Q: A phenylalanine ends the target's chain, exposing a ring at the site where this nanobody is modelled. The target is the putative Se/S carrier protein-like domain-containing protein from Clostridium.

Target: MKDLNVCIIAFPSTSESVNLYKVLKNKRYNVVMIQTPCTISAGCARSIEIKENDLENIINEIKTNNIEIRGIFRKALSESTRRYYYEELSF

Starting nanobody: QVQLQESGGGLVQPGGSLRLSCAASGFNIGAYNMSWVRQAPGEGREWVSYIEVFNDRPYYADSVKGRFTIARDNVKNTLYLLMDSLKSDDTAVYYCARSWISPERLLQGGGNAVWGQGTQVTVSS

Co-folded model of the target and the binder:
Amino acid sequence: MKDLNVCIIAFPSTSESVNLYKVLKNKRYNVVMIQTPCTISAGCARSIEIKENDLENIINEIKTNNIEIRGIFRKALSESTRRYYYEELSF
Amino acid sequence: QVQLQESGGGLVQPGGSLRLSCAASGFNIGAYNMSWVRQAPGEGREWVSYIEVFNDRPYYADSVKGRFTIARDNVKNTLYLLMDSLKSDDTAVYYCARSWISPERLLQGGGNAVWGQGTQVTVSS
């Protein structure tokens, strides 16, 4: 399905998510502000969904702009359950 | 094309020093966890050291802590392993790897990791 090959960036605060979102939009990345999936965080947190192919460049933007993140997660499909899950990338 | 090429291995006496280099092409090492992993003859692969992508904080296996130093040069796009006070137990092929996963999962073959071809380090009296 077309929901694979995406990553979710989670943040310690809304201000960091808005900051990165603005940077990425100004540079014309195809990104979406979403509500953080419940399996990643309980509550009303905001995250940015990106294309996996953009991740290397977006990591460089995070570093260059000194933006704090909580983690980056790759959307994957479990063959045994046929459900999507998020695999945390270890940074 | 994405490639890693290790160099700097060789034969050295116990107590000696070596500097390994891992030149990267086709990607920016600053965007990945970069790791050194070694494999002694007849043994499994053992994690040695790595640097996390966001904080440049080095991590070392207990067996090498205090003797080895990992360093990343983003300008040269090269990872280094400075090895001091070498022992015969350090004899192995040393590989560098890039990933977005933990060293534990890297050894299990996950995470779309990219590996170099390795460089031989032999510590012998």

How do they meet?

A: All structures and outcomes here are computed predictions, so real binding may differ. Numbering is sequential along each chain, with no antibody scheme. That phenylalanine, target F91, touches binder F54 in CDR2 and W100 in CDR3. Both also reach I59 on a target helix, where CDR1 meets E56 and K63.

Q: Trial 1 changes the binder by N28->F, Y32->F, S102->D and G111->A. What happens?

A: In CDR1, Y32 and the N28 backbone hydrogen-bond to target E56. In CDR3, S102 grazes target S90 and G111 has no steady partner. The variant underperforms badly in silico, with no reliable pose. Losing the tyrosine hydroxyl may matter, but no change is isolated.

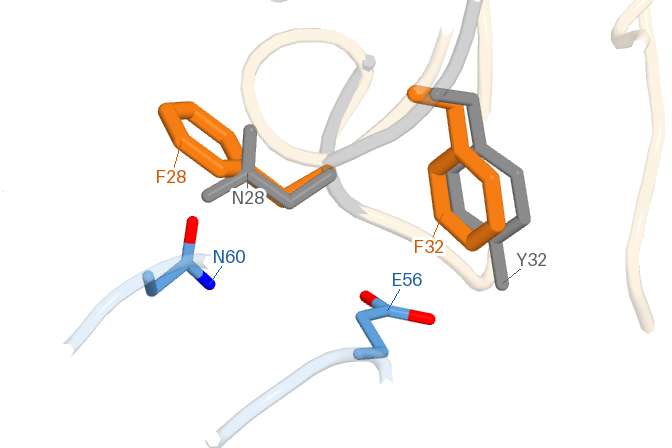
Y32->F and N28->F overlaid on the earlier pose, with old side chains gray, new ones orange and target E56 and N60 blue. Each close-up shows one of several predicted models, with close polar atoms joined by dashes; only those that persist from model to model count as bonds in the text.

Q: Trial 2 combines G30->N, Y32->R, R98->K and S102->E. How does it fare?

A: The G30 backbone bonds to target K63 and Y32 to E56, while CDR3's R98 and S102 brush target E56 and S90 respectively. It falls far below the start in silico and cannot be placed confidently, leaving the cause unresolved.

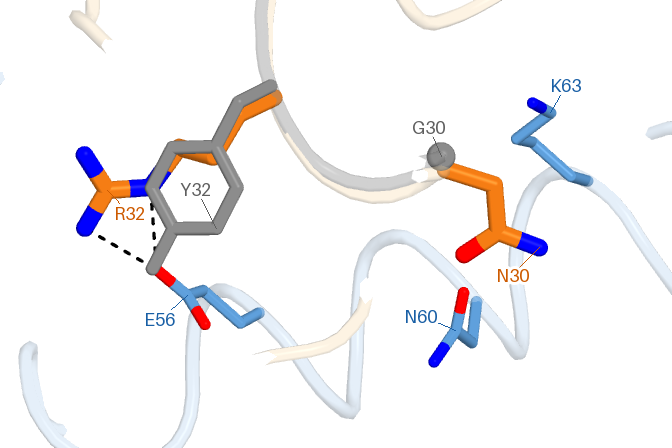
G30->N and Y32->R beside target E56, N60 and K63.

Q: What about I101->G in trial 3?

A: I101, in CDR3, only skims target S90. The change outperforms the start in silico and becomes the running best. G101 makes a backbone-to-backbone hydrogen bond with S90, perhaps because glycine lets the loop settle closer.

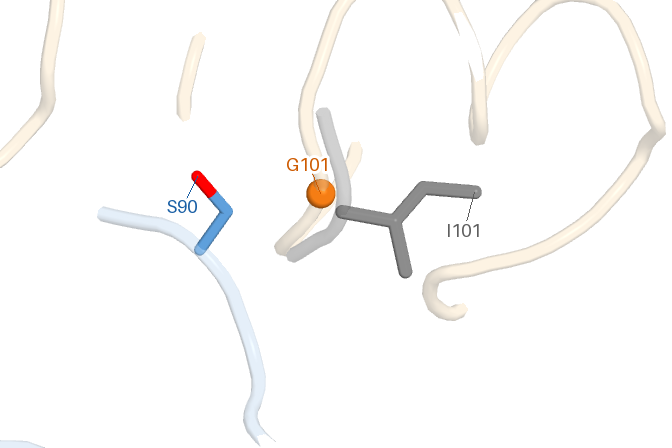
I101->G beside target S90.

Q: And S102->L next door, in trial 4?

A: The serine lightly touches target S90. Leucine greatly underperforms the running best in silico, giving no dependable pose. This spot may lack room for a bulky hydrophobic group.

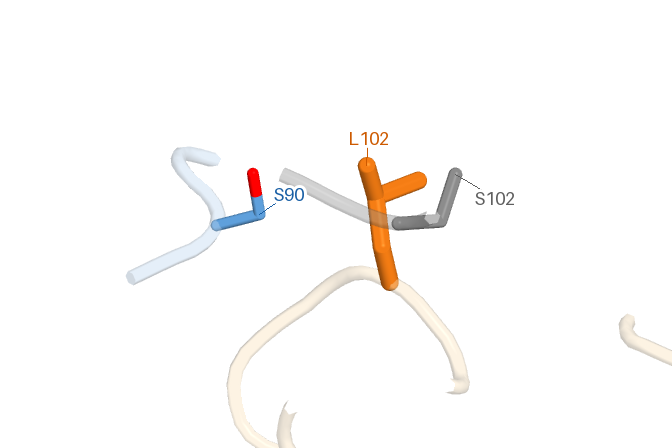
S102->L near target S90.

Q: What does N28->D do in trial 5?

A: N28 bonds to target E56 through its backbone. Aspartate underperforms in silico. It keeps that bond and adds one to target N60, but binder W100 and G101 lose their backbone bonds to S90, and W100 leaves E56. Binder R105 also nears the like-charged target R74. These distant costs seem to outweigh the local gain.

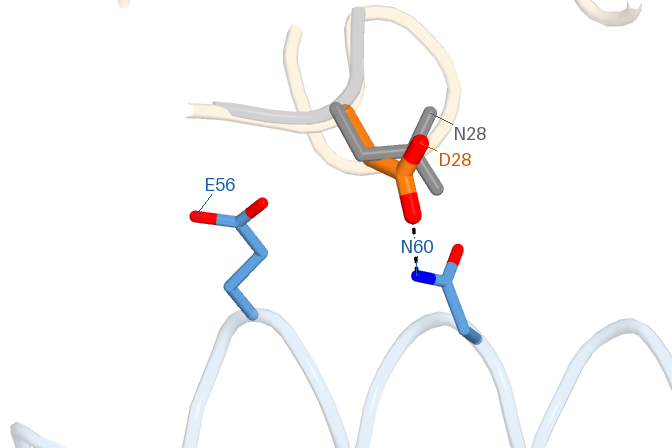
N28->D with target E56 and N60.

Q: Trial 6 is F54->W. How does that compare?

A: F54 nestles among target I59, I62, K63, I69 and F91. In silico, tryptophan underperforms. It retains those partners and adds target I72, but binder E52 loses contact with F91, suggesting that the larger ring shifts the neighbouring fit.

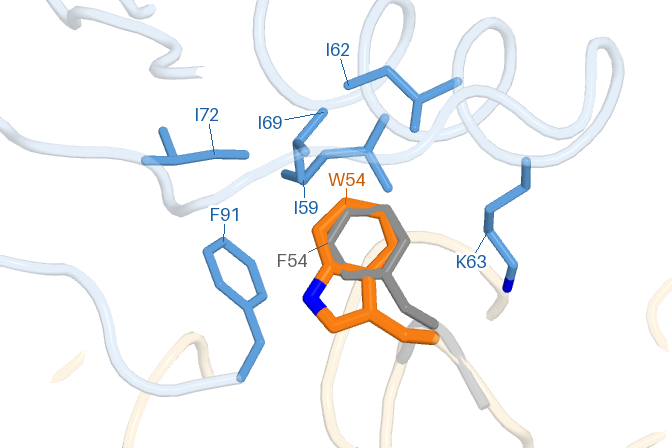
F54->W among target I59, I62, K63, I69, I72 and F91.

Q: What follows from N33->I in trial 7?

A: In the running best, CDR1's N33 bonds to the backbone of target S90 and rests against F91. Isoleucine outperforms it by a wide margin in silico and is carried forward with G101. I33 lies against both target residues, although the G101 bond to S90 and the W100 contact with target E56 disappear. Nonpolar cover here is probably worth more than asparagine's bond.

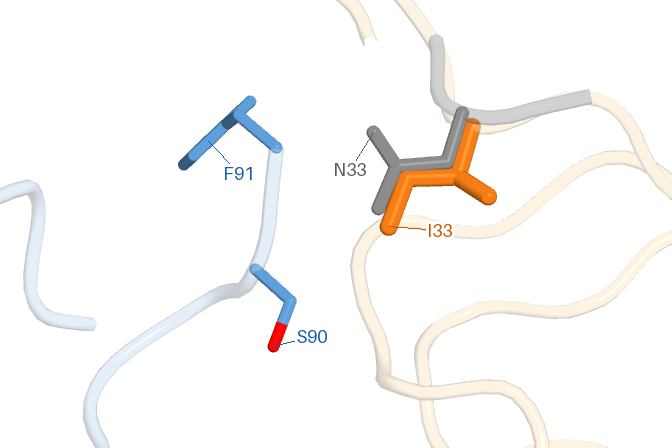
N33->I against target S90 and F91.

Q: Trial 8 brings A31->R, Y32->W, F54->I and R105->I. What is the result?

A: A31 touches target E56 and I59, Y32 bonds to E56, F54 fills its hydrophobic patch, and CDR3's R105 now just reaches target E87. The set underperforms severely in silico and has no trustworthy pose. Crowding in CDR1 or losing the F54 ring could contribute.

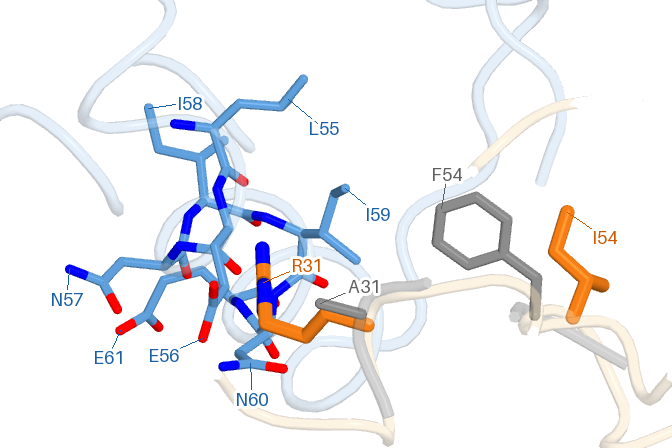
F54->I and A31->R overlaid on the earlier pose, along target L55 to E61.

Q: And binder E52->Y in trial 9?

A: This CDR2 glutamate leans on target F91. Tyrosine underperforms heavily in silico. It still touches F91, so the contacts do not explain the drop.

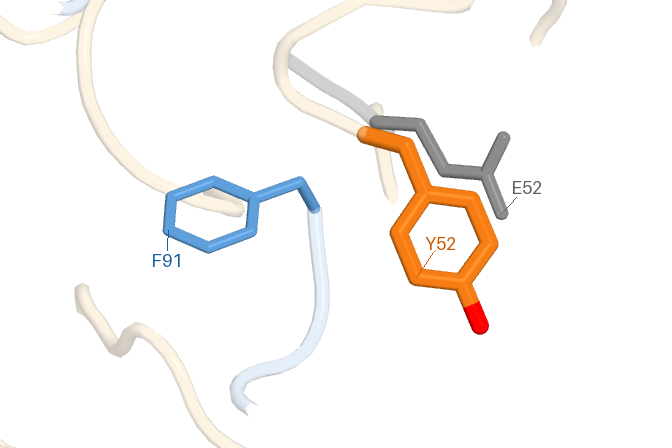
Binder E52->Y beside target F91.

Q: How about Y32->N, E52->L, V53->L and G101->T in trial 10?

A: Y32 bonds to target E56, binder E52 and V53 touch F91, V53 also contacts and backbone-bonds to target K63, and G101 grazes S90. In silico the combination sharply underperforms. With no credible pose, the loss cannot be traced to one change.

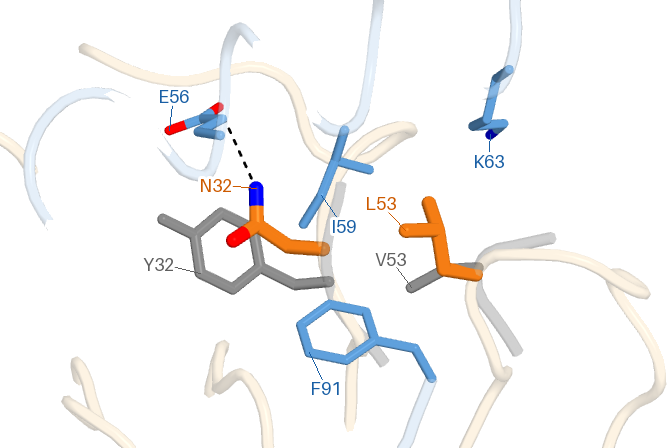
V53->L and Y32->N with target E56, I59, K63 and F91.

Q: What does trial 11 show for W100->R?

A: W100 spans target L55, I59, L89 and F91, with a backbone bond to S90. Arginine underperforms by a long way in silico. It keeps that bond, L89 and F91 but loses L55 and I59, so the broad ring probably serves to bridge the target's helix and tail.

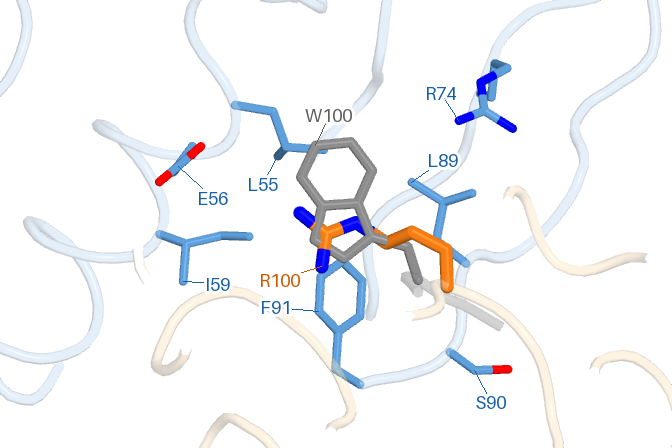
W100->R amid target L55, I59, L89, S90 and F91.

Q: Trial 12 joins I33->R, E52->N, G101->T and N112->R. Where does it land?

A: I33 covers target S90 and F91, binder E52 touches F91, and G101 skims S90. CDR3's N112 hardly reaches target E52 and R74. The variant outperforms in silico, and all four changes enter the running best. R33 preserves the packing, and both it and N52 hydrogen-bond to the F91 backbone. T101 still only skims S90. R112 forms salt bridges with target D3 and E52, while lying against the like-charged R74. The new polar links plausibly help, though no single change can take the credit.

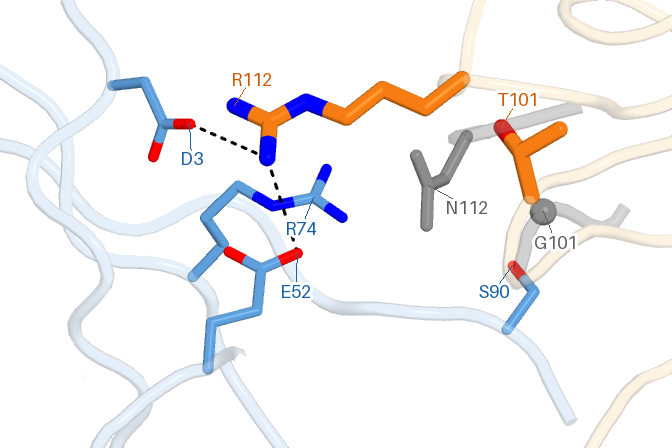
N112->R and G101->T with target D3, E52, R74 and S90.

Q: What of S102->T in trial 13?

A: S102 still brushes target S90. Threonine comes out about level in silico, so serine stays. Its contact is equally faint, suggesting that a small hydroxyl side chain is tolerated where leucine is not.

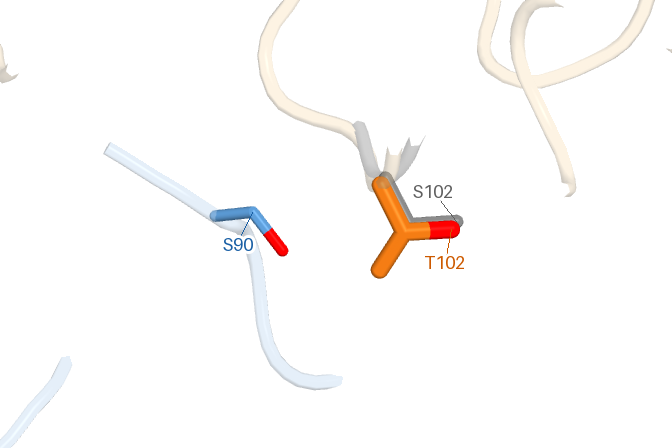
S102->T next to target S90.

Q: And V53->Y in trial 14?

A: V53 sits against target F91 and bonds through its backbone to K63. Tyrosine drastically underperforms in silico, leaving the pose uncertain. Its ring may be too large for the space.

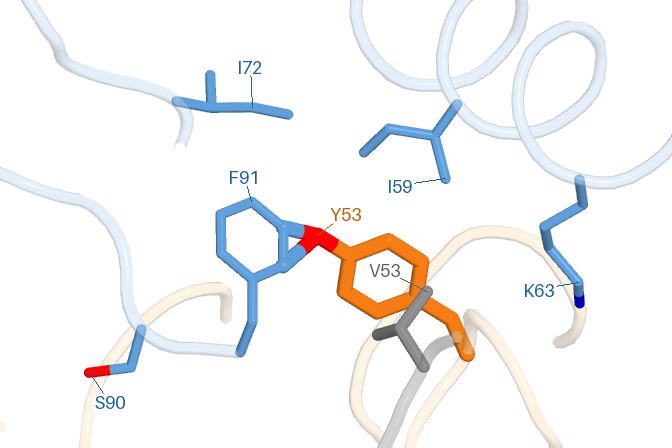
V53->Y near target I59, K63, I72, S90 and F91.

Q: Trial 15 makes R33->N. What does the original residue do here?

A: R33 covers target S90 and F91 and bonds to the F91 backbone. The reversal underperforms markedly in silico, a large loss. N33 scarcely meets F91, binder F54 loses target I62 and K63, and W100 loses L89. New contacts, including a salt bridge from binder D56 to target K63, do not compensate. Isoleucine and arginine both offer more aliphatic surface than asparagine, which may steady the target's tail.

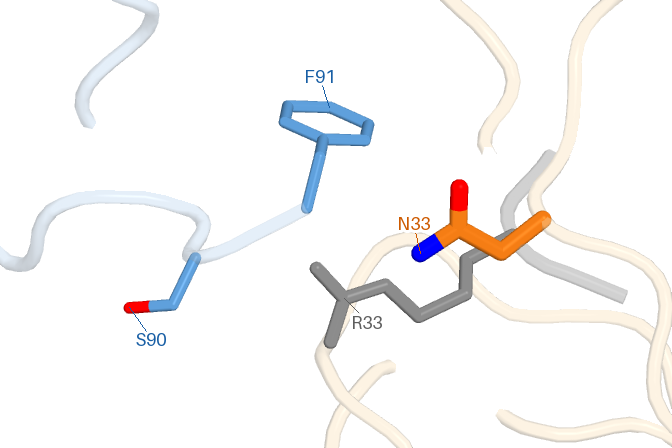
R33->N beside target S90 and F91.

Q: How does F54->I fare alone, in trial 16?

A: The ring contacts target I59, I62, K63, I69 and F91. Isoleucine greatly underperforms in silico, retaining only a glancing touch on K63. Hydrophobicity without the ring's reach is apparently insufficient.

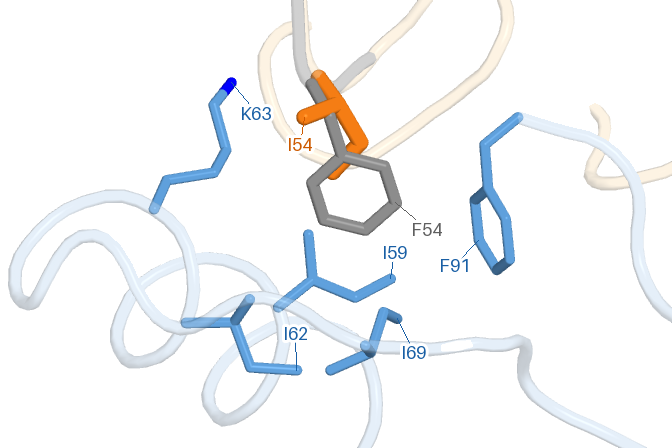
F54->I with target I59, I62, K63, I69 and F91.

Q: Which design is best overall?

A: The trial 12 design, which differs from the start by N33->R, E52->N, I101->T and N112->R. It far outperforms the start in silico, with a confidently predicted interface.

Final nanobody: QVQLQESGGGLVQPGGSLRLSCAASGFNIGAYRMSWVRQAPGEGREWVSYINVFNDRPYYADSVKGRFTIARDNVKNTLYLLMDSLKSDDTAVYYCARSWTSPERLLQGGGRAVWGQGTQVTVSS

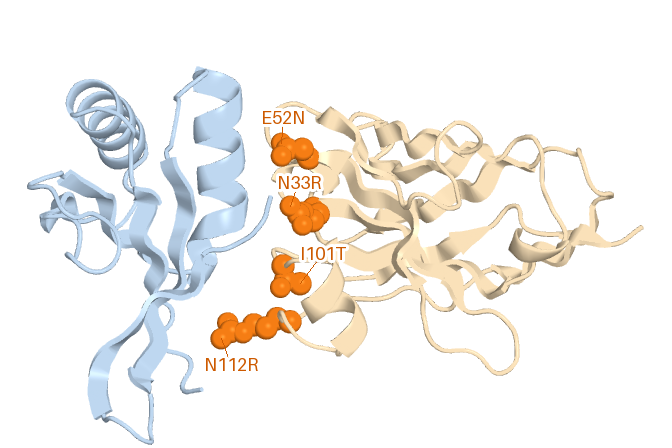
The final complex, with the target pale blue, the binder pale orange and side chains that differ from the start as orange spheres.

Q: So what does this target want from a binder?

A: The predictions favor two aromatic anchors, binder F54 and W100, on the hydrophobic surface around target I59 and F91. They also favor isoleucine or arginine at binder position 33 to cover target S90 and F91, a compact V53, and a small hydroxyl residue at 102. The best design keeps CDR1's bonds to target E56 and K63. Binder N52 on the F91 backbone and R112 facing target D3 and E52 look useful, but are supported only as part of a group.

The predictions argue against resizing F54, trading W100 for arginine, placing aspartate at binder 28 or asparagine at 33, and adding bulky side chains at binder 52, 53 or 102.